Engineer: The target is a YCII-related domain-containing protein from Tremellomycetes.
Target sequence: MPRFMVYAPDYPNVLEARMKVRPRHVERAKPDLAGGVNVYGGAFLPKAGSKAREAKLPEGAVNYAGSFMVYIFPTVDDVWARLKSDVFWTEGIWDKERVIVEELID
Starting binder, a nanobody: DVQLVESGGGLVQPGGSLRLSCAASESISDEDVFAWYRQGPGEQRELVAVINSEGSTAYADSVKGRFTISRDNAKNMVYLLMSNLRPEDTAVYYCNRIGNDPWGQGTQVTVSS

In silico complex, binder last:
């Protein structure tokens, strides 16, 4: 089956907004993970040594710089449709100009 | 959320064929992506076939060339035509729409001599 990697970095200064909408994002991802069309999904950290990485956060906060996913769909257009329907897209968390989708070698 | 009902399973000899059916409780949208899954004894549920709204398909390597997924939006149906069945195809088969939380009860396929 075609597998696609997705690199979806966040806009700068959206961590608070991301945290507010993250429960909706996670709930949408659950059936995809359980069904196996979302092979991998996770957030990635700011670069080591950066101000964002070293920033002091409120207790319990996690510092995110974006999302990385691997999806199974018949076509790349299916992947884009899935991304554009995600709350991280519609609520302006992911930097729409920097999202990259590439098909992985089998 | 959509309710899905699988049917058409049964006992079949190796090399045989079956057509599974999946009835949706609501009209199938031209935007929906559907998949068939299976879960064998003691195994995790695995993705078998996917069909998008435009009819493009993808298959697991283990079933490629033997299984065909299809959809009939007018009848609110998704199908899995299984040919040249093998004992390792024995499983409970599930249909679901991508992003849908509830699962149906599935339909048992048993391939045995």
């Amino acid at each position: 089956m075609p597998r696609f990697m997705v690199y979806a970095p966040d806009y700068p200064n959206v961590l608070e907004a991301r945290m507010k909408v993250r429960p909706r994002h996670v709930e949408r991802a659950k059936p995809d993970l359980a069904g196996g069309v979302n092979v991998y999904g996770g957030a990635f950290l700011p670069k080591a040594g950066s101000k964002a990485r070293e920033a002091k956060l409120p207790e319990g906060a996690v510092n995110y710089a974006g999302s990385f996913m691997v999806y199974i769909f018949p076509t790349v257009d299916d992947v884009w449709a899935r991304l554009k329907s995600d709350v991280f897209w519609t609520e302006g968390i992911w930097d729409k100009e920097r999202v990259i989708v590439e098909e992985l070698i089998d | 959320d959509v309710q899905l009902v699988e049917s058409g399973g049964g006992l079949v000899q190796p090399g045989g064929s079956l057509r599974l059916s999946c009835a949706a409780s609501e009209s199938i949208s031209d935007e929906d992506v559907f998949a068939w899954y299976r879960q064998g004894p003691g195994e995790q549920r695995e993705l078998v076939a996917v069909i998008n709204s435009e009819g493009s398909t993808a298959y697991a390597d283990s079933v490629k060339g033997r299984f065909t997924i299809s959809r009939d939006n007018a009848k609110n149906m998704v199908y899995l035509l299984m040919s040249n069945l093998r004992p390792e195809d024995t499983a409970v088969y599930y249909c679901n729409r991508i992003g849908n939380d509830p699962w149906g009860q599935g339909t048992q396929v048993t391939v045995s001599s």
Structures and binding effects here are all computed estimates, and only experiments could confirm them.

Engineer: Round 1 pairs p.Ser56Ile in CDR2 with p.Ile98Tyr in CDR3. How does this variant bind compared with the starting design?

Analyst: About as well, by prediction, so the starting design remains the running best. Ser56 only grazes the target's Pro74 and Thr75, while Ile56 packs against Thr75. At 98, both side chains cover the target's Val37 and Phe73, and Tyr98 adds a hydrogen bond to the backbone of Ile72. Presumably an aromatic ring can cover this greasy patch as an aliphatic chain does, but the added contacts bring no predicted gain.

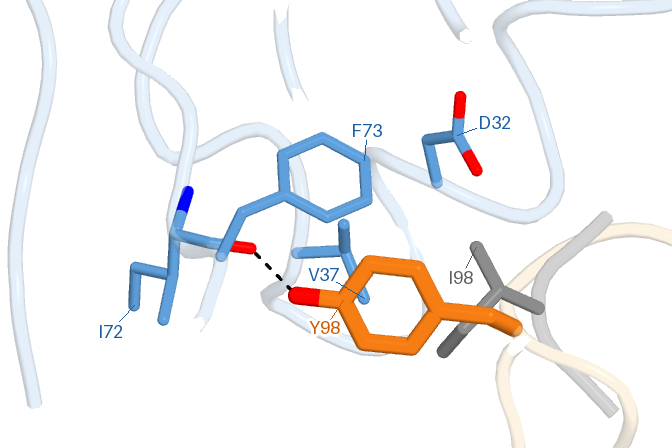
Close-up of p.Ile98Tyr, with the old side chain in gray, the new one in orange and the target's Asp32, Val37, Ile72 and Phe73 in blue. Each close-up shows one of several predicted models, with close polar atoms joined by dashes; the description keeps to bonds found in a majority of the models.

Engineer: Round 2 takes p.Val33Ile in CDR1 with p.Asn52Gly in CDR2. Does the binder hold the target more or less avidly?

Analyst: Less avidly, the model predicts, and neither replacement is kept. Val33 packs on the target's Phe73, and Ile33 reaches Asp78 as well. Asn52 hydrogen-bonds to Asp78 and packs on it, whereas Gly52, with no side chain, just brushes Pro74 and Asp78. The binder's Ser53 takes up hydrogen bonds to Asp78, and Gly99's backbone gains one to Asp32. With losses and gains mixed, the contacts don't settle what costs the binding.

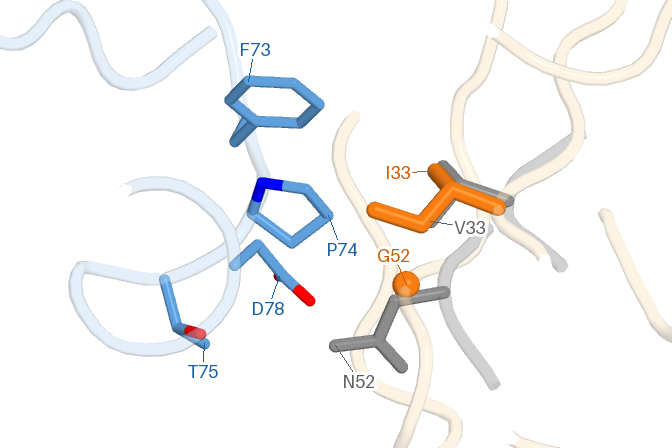
Close-up of p.Asn52Gly and p.Val33Ile beside the target's Phe73, Pro74, Thr75 and Asp78.

Engineer: In round 3, p.Val33Ile comes with p.Asp101Ser in CDR3. Does the pair help or hurt?

Analyst: It helps, according to the prediction, and the running best now carries Ile33 and Ser101. Ile33 again packs on the target's Phe73 and Asp78, where Val33 meets only Phe73. Asp101 and Ser101 both touch Pro31 lightly. Isoleucine's larger greasy surface against Phe73 is a plausible contributor, but the two replacements arrive together, so neither earns the credit alone.

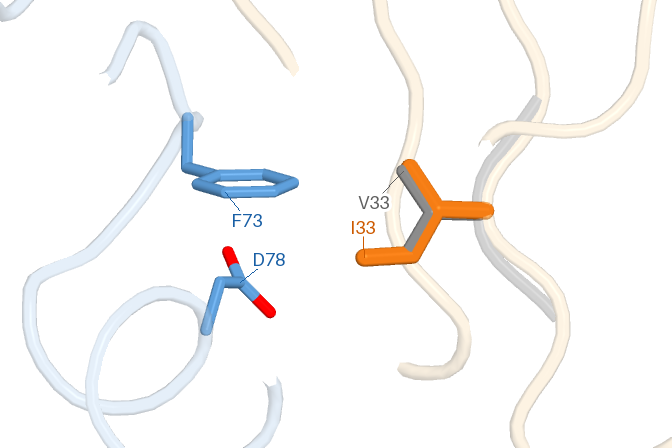
Close-up of p.Val33Ile with the target's Phe73 and Asp78.

Engineer: Round 4 makes two CDR2 replacements, p.Asn52Ile and p.Tyr59Phe. How does the variant compare with the running best?

Analyst: It is predicted to bind far more weakly, so the running best stands. Asn52 was hydrogen-bonded to the target's Asp78, and Tyr59 lightly touched Met1. The modelled complex no longer settles into a reliable arrangement, so there are no new contacts to read. One inference is that oily Ile52 suits charged Asp78 poorly, though Phe59 may share the blame.

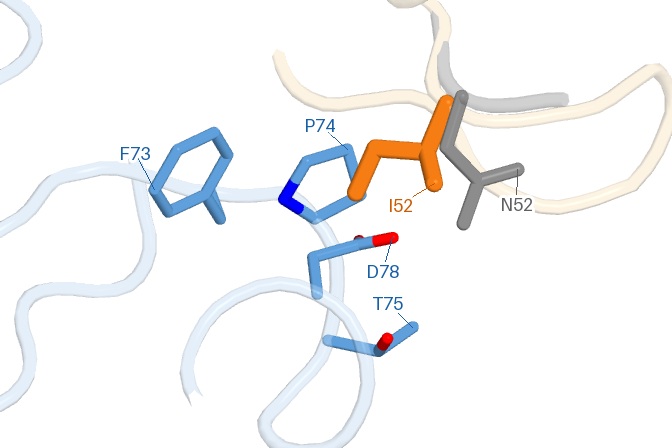
Close-up of p.Asn52Ile, laid onto the earlier design's pose, near the target's Phe73, Pro74, Thr75 and Asp78.

Engineer: Round 5 has p.Tyr59Ser in CDR2 and p.Gly99Leu in CDR3. Is binding more avid or less?

Analyst: Much less avid, by prediction; both are dropped. Tyr59 had a light touch on the target's Met1, and Gly99 sat lightly against Arg28, Pro31 and Asp32. The model can't place the variant with confidence. Leucine may be too bulky where glycine sits close to the target, but the loss can't be pinned on it alone.

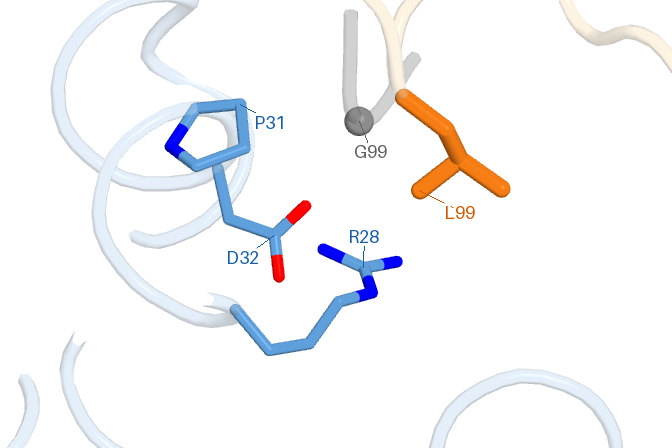
Close-up of p.Gly99Leu with the target's Arg28, Pro31 and Asp32.

Engineer: Round 6 changes two CDR3 neighbours, p.Gly99Asn and p.Ser101Trp. Help or hurt?

Analyst: Hurt, and badly, in the predictions; the running best is unchanged. Asn99 does gain a hydrogen bond to the target's Arg28, but Trp101 finds no lasting partner in place of Ser101's light touch on Pro31. Elsewhere, the binder's Ala58 loses its packing on Pro74 and Trp103 its packing on Gly35. The likely reading is that the added bulk shifts the binder, costing more than one polar bond returns.

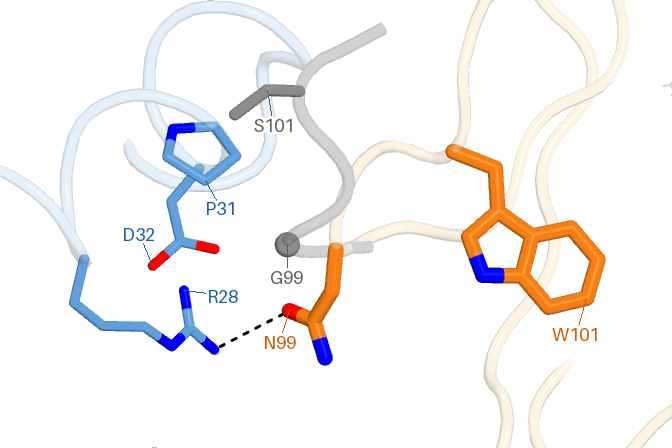
Close-up of p.Gly99Asn and p.Ser101Trp around the target's Arg28, Pro31 and Asp32.

Engineer: For round 7, p.Asn52Thr in CDR2 joins p.Ser101Asp, which restores the starting residue in CDR3. How does it bind against the running best?

Analyst: Far more weakly, as modelled, so Asn52 and Ser101 stay. Asn52's hydrogen bond to the target's Asp78 and Ser101's slight contact with Pro31 have no dependable replacements, because the predicted complex is too uncertain to read. The contacts don't explain why threonine, itself polar, should fare so poorly here, or whether Asp101 is responsible.

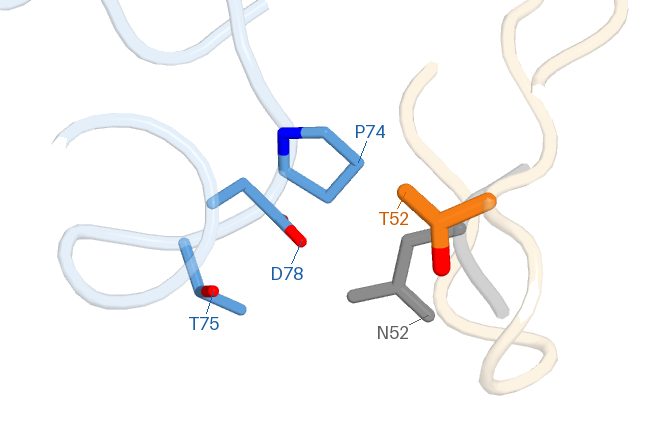
Close-up of p.Asn52Thr near the target's Pro74, Thr75 and Asp78.

Engineer: Round 8 is p.Ile33Asn in CDR1 plus p.Asn52Gln in CDR2. More avid or less?

Analyst: Far less, it is predicted, and the running best holds. Ile33 packs on the target's Phe73 and Asp78, and Asn52 bonds to Asp78; with both replaced, no trustworthy arrangement emerges. A polar amide at 33 probably makes a poor partner for the Phe73 ring. Gln52 keeps the amide on a longer chain, and its own effect can't be separated.

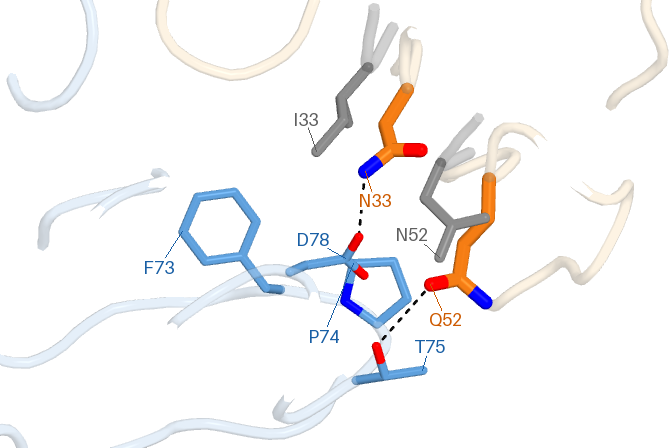
Close-up of p.Asn52Gln and p.Ile33Asn beside the target's Phe73, Pro74, Thr75 and Asp78.

Engineer: Round 9 tests p.Asn52His in CDR2 with p.Ile98Trp in CDR3. Does that help or hurt?

Analyst: It hurts severely, by prediction, and is set aside. Asn52 had its bond to the target's Asp78, while Ile98 packed on Val37 and Phe73. The model offers no reliable placement for His52 or Trp98. Tyr98 was tolerated in round 1, so an aromatic ring at 98 isn't an obvious culprit, and the contacts leave the drop unexplained.

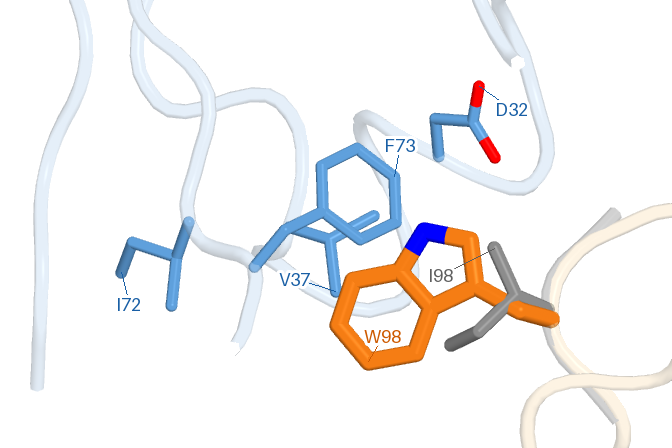
Close-up of p.Ile98Trp, laid onto the earlier design's pose, with the target's Asp32, Val37, Ile72 and Phe73.

Engineer: Round 10 returns to p.Asn52Ile, now with p.Ile98Leu. How does this one compare?

Analyst: It is expected to bind much more weakly than the running best, which doesn't change. Ile52 again can't offer Asn52's hydrogen bond to the target's Asp78, and an oily chain beside that charge remains a reasonable suspect. Leu98 is as greasy as the Ile98 that covered Val37 and Phe73, but the complex is modelled too loosely to show whether it still does.

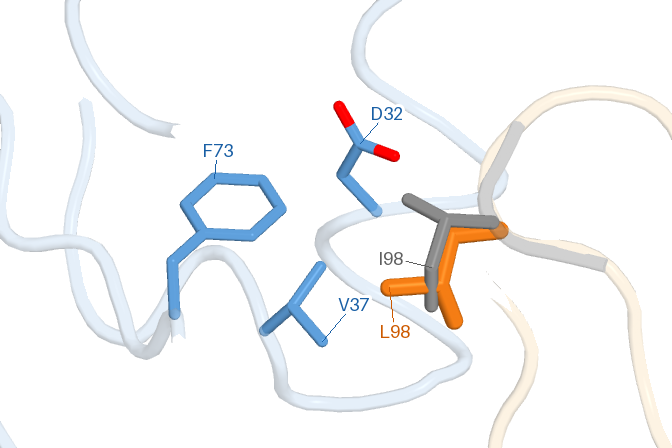
Close-up of p.Ile98Leu, laid onto the earlier design's pose, near the target's Asp32, Val37 and Phe73.

Engineer: Round 11 brings p.Ser56Val in CDR2 and p.Ile98Val in CDR3. More or less avid?

Analyst: More avid, the prediction says, so Val56 and Val98 join Ile33 and Ser101 in the running best. Val56 packs on the target's Pro74 and Thr75, which Ser56 only grazed. Val98, though smaller than Ile98, still covers Val37 and Phe73, and Asn52 now packs on Pro74 too. Extra greasy contact at Pro74 may contribute, but the pair can't be split.

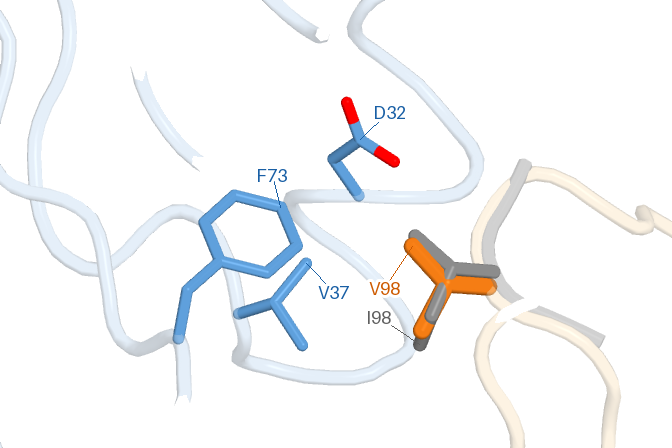
Close-up of p.Ile98Val with the target's Asp32, Val37 and Phe73.

Engineer: Round 12 stays in CDR2 with p.Ser53Thr and p.Val56Ser, the latter restoring the starting residue. Help or hurt?

Analyst: Hurt, by prediction, so Val56 stays. Neither Ser53 nor Thr53 holds a lasting contact with the target. Ser56 slips back to a light touch on Pro74 and Thr75, where Val56 packed. Losing that greasy contact is the likelier reason, though Thr53 isn't cleared.

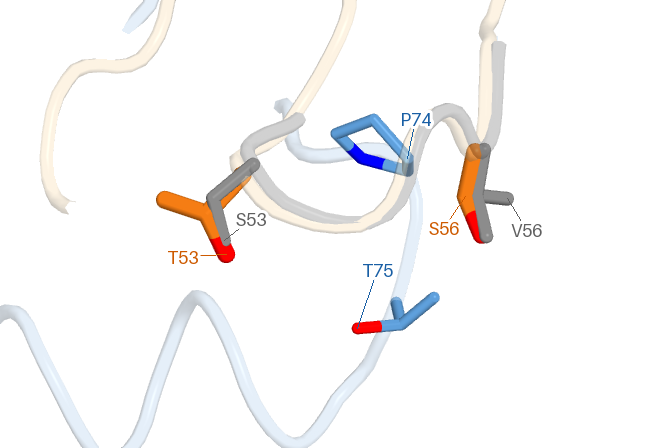
Close-up of p.Val56Ser and p.Ser53Thr by the target's Pro74 and Thr75.

Engineer: Round 13 puts p.Gly99Glu and p.Ser101Pro into CDR3. How does the variant bind?

Analyst: Far more weakly than the running best, on the model's estimate, and neither is kept. Gly99 and Ser101 made only light contacts, with the target's Arg28, Pro31 and Asp32 for the first and Pro31 for the second. No dependable new ones can be read. Glutamate could repel Asp32, yet it could also attract Arg28, so charge alone doesn't explain the result.

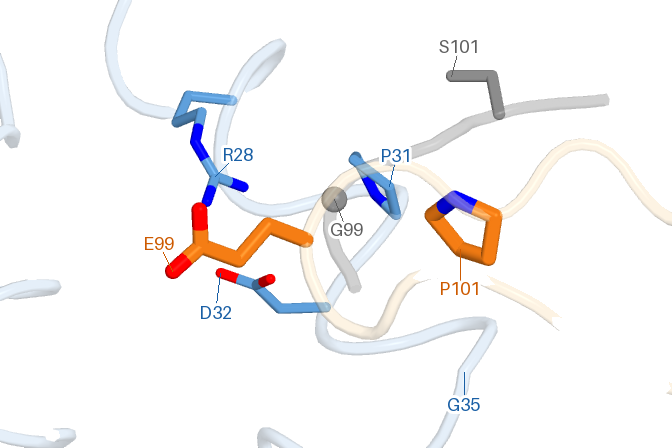
Close-up of p.Gly99Glu and p.Ser101Pro around the target's Arg28, Pro31, Asp32 and Gly35.

Engineer: Round 14 combines p.Asn52Gly with p.Val56Ser, both in CDR2. Is the binder more avid or less?

Analyst: More avid, as predicted. The running best now has Ile33, Gly52, Val98 and Ser101, with Ser56 back as at the start. Gly52 gives up Asn52's hydrogen bond to the target's Asp78, and Ser56 keeps packing on Pro74 but not Thr75. Meanwhile the binder's Tyr37 and Leu47 pack on Val37, and Leu47 gains a backbone hydrogen bond with Gly35. Val50 loses Met1, and Val98 loses Val37. A small shift towards Gly35 and Val37 may outweigh those losses; neither replacement can be credited separately.

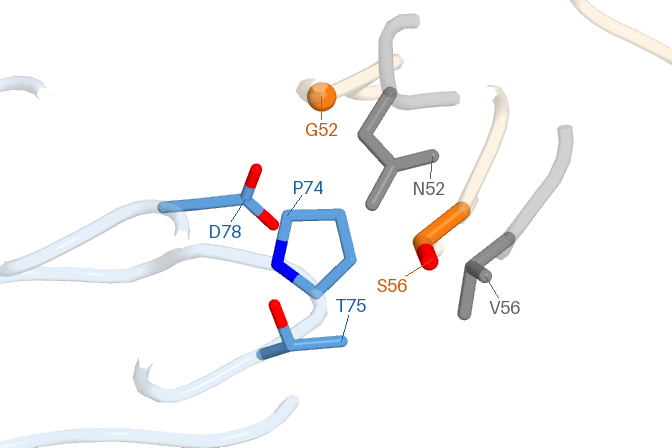
Close-up of p.Asn52Gly and p.Val56Ser with the target's Pro74, Thr75 and Asp78.

Engineer: Round 15 has p.Ala58Ile in CDR2 and p.Ser101Tyr in CDR3. Help, hurt or neither?

Analyst: Neither, by prediction, so the running best is kept. Ala58 packs on the target's Met1 and Pro74; Ile58 spreads over Pro2, Ile72 and Phe73 as well. Tyr101 packs on Glu27, replacing Ser101's hydrogen bond to that residue's backbone. The binder's Asp1 forms a salt bridge with Arg28 but also lies near like-charged Glu27. Why so much added contact yields no gain isn't clear from the contacts.

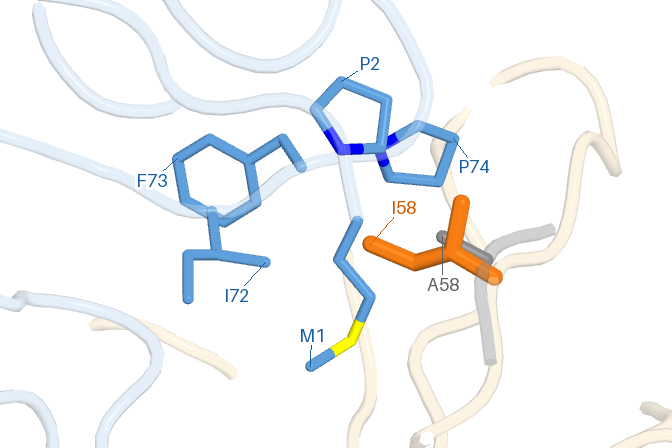
Close-up of p.Ala58Ile among the target's Met1, Pro2, Ile72, Phe73 and Pro74.

Engineer: Round 16 tries p.Ile33Thr in CDR1 with p.Gly99Ser in CDR3. How does it compare with the running best?

Analyst: It is predicted to bind far more weakly, and both are rejected. Ile33 packed on the target's Phe73 and Asp78, and Gly99's backbone hydrogen-bonded to Asp32. Neither contact can be confirmed in the poorly defined variant complex. Threonine offers Phe73 less greasy surface, a plausible part of the loss, with Ser99's share unknown.

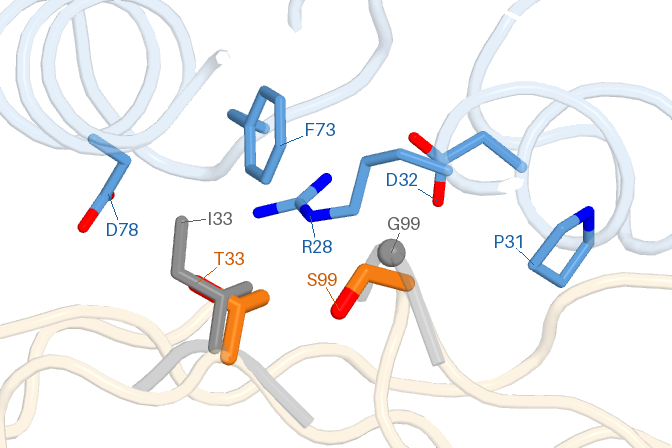
Close-up of p.Gly99Ser and p.Ile33Thr near the target's Arg28, Pro31, Asp32, Phe73 and Asp78.

Engineer: Round 17 pairs p.Thr57Asp in CDR2 with p.Gly99Thr in CDR3. More or less avid?

Analyst: Much less, the model suggests, so nothing carries over. Thr57 barely met the target's Pro74, while Gly99 supplied its backbone bond to Asp32. The variant has no reliable arrangement. Added bulk at 99 could disturb that close approach, but Asp57 also brings a new charge, and the two aren't separated.

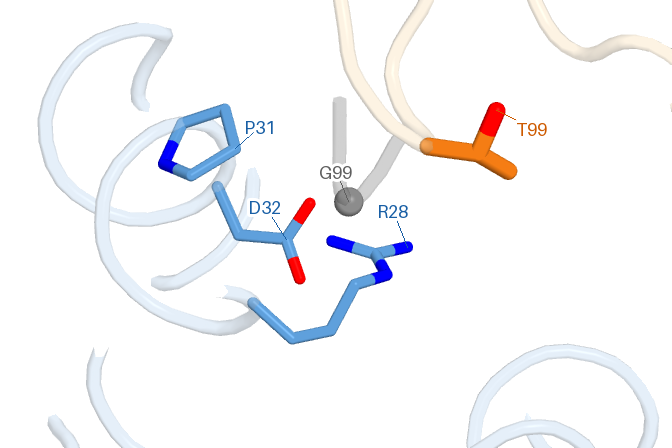
Close-up of p.Gly99Thr with the target's Arg28, Pro31 and Asp32.

Engineer: Round 18 is p.Ile33Met in CDR1 and p.Ser101Leu in CDR3. Does it help or hurt?

Analyst: It hurts badly, by prediction, leaving the running best in place. Met33 still packs on the target's Phe73 and Asp78, so contacts at 33 don't explain the drop. Leu101 packs on Pro31 and forfeits Ser101's hydrogen bond to Glu27's backbone. Val50 regains Met1, but Tyr37 loses Val37, Leu47 its backbone bond with Gly35, and Trp103 its packing on Pro31. Those framework losses are the likelier cause.

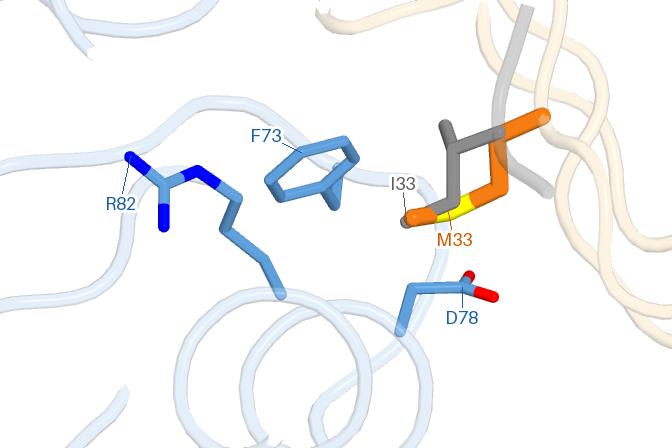
Close-up of p.Ile33Met near the target's Phe73, Asp78 and Arg82.

Engineer: Round 19 sets p.Glu31Leu in CDR1 beside p.Val98Ile, a return to the starting residue in CDR3. How does it bind?

Analyst: Far more weakly than the running best, in the prediction, so Glu31 and Val98 remain. Neither Glu31 nor Leu31 keeps a steady contact with the target. Ile98 packs on Val37 as well as Phe73, yet Tyr37 and Leu47 lose their packing on Val37, and Leu47 its backbone bond with Gly35. Perhaps the larger Ile98 displaces those framework contacts, though Leu31 can't be excluded.

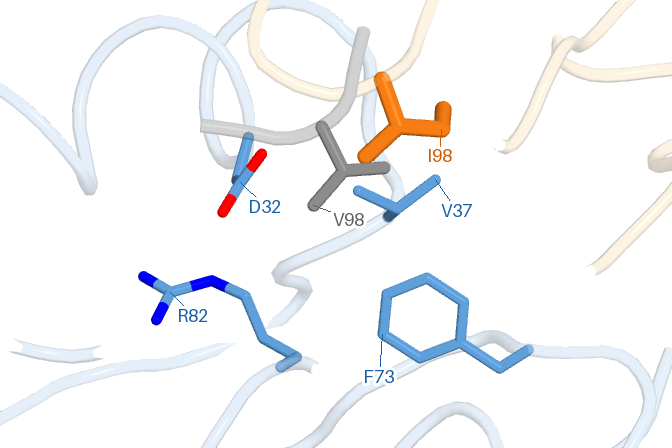
Close-up of p.Val98Ile with the target's Asp32, Val37, Phe73 and Arg82.

Engineer: Which design comes out best overall?

Analyst: The one from round 14, predicted to bind far better than the start. It carries p.Val33Ile, p.Asn52Gly, p.Ile98Val and p.Asp101Ser.
Final sequence: DVQLVESGGGLVQPGGSLRLSCAASESISDEDIFAWYRQGPGEQRELVAVIGSEGSTAYADSVKGRFTISRDNAKNMVYLLMSNLRPEDTAVYYCNRVGNSPWGQGTQVTVSS

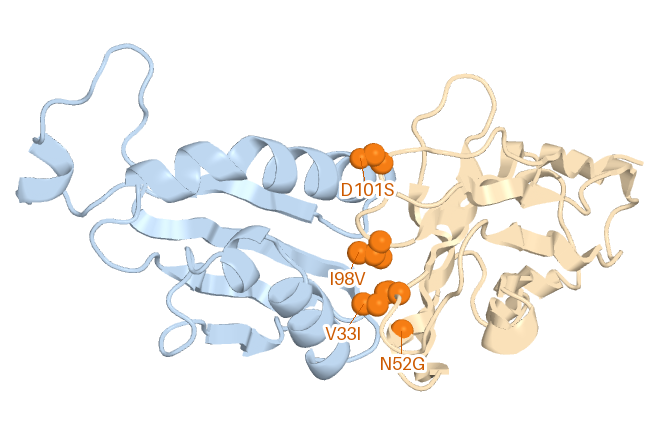
The whole final complex, target in pale blue and binder in pale orange, with the side chains that differ from the start as orange spheres.

Engineer: So what does this target want from a binder?

Analyst: The predictions favor a greasy core with little bulk around it. At 33, isoleucine suits the target's Phe73; asparagine, threonine and methionine all appear in failing pairs. At 98, compact valine is in the best design, tyrosine is tolerated once, and leucine and tryptophan occur only in poor pairs. Tyr37, Leu47 and Trp103 cover Gly35 and its neighbours, with Val50 and Ala58 near Met1 and Pro74. Of these, only Ala58 was varied, and a larger isoleucine there, in a pair, brought no gain.

Position 52 depends on context. Glycine falls short in round 2 but succeeds in round 14, where Ser53 hydrogen-bonds to Asp78 in the final model. Isoleucine, threonine, glutamine and histidine at 52 all belong to failing pairs. Position 56 also varies with its partners, so serine and valine both remain open.

Keep Gly99, whose backbone bonds to Asp32: all five side chains tried there accompany large predicted losses. At 101, small, polar serine can reach Glu27's backbone. Tyrosine holds level in one pair, while tryptophan, aspartate, proline and leucine sit in losing ones. Avoid judging by contact count, since several variants gain contacts without gaining predicted affinity. Because every round changes two residues, these preferences are best tested one replacement at a time.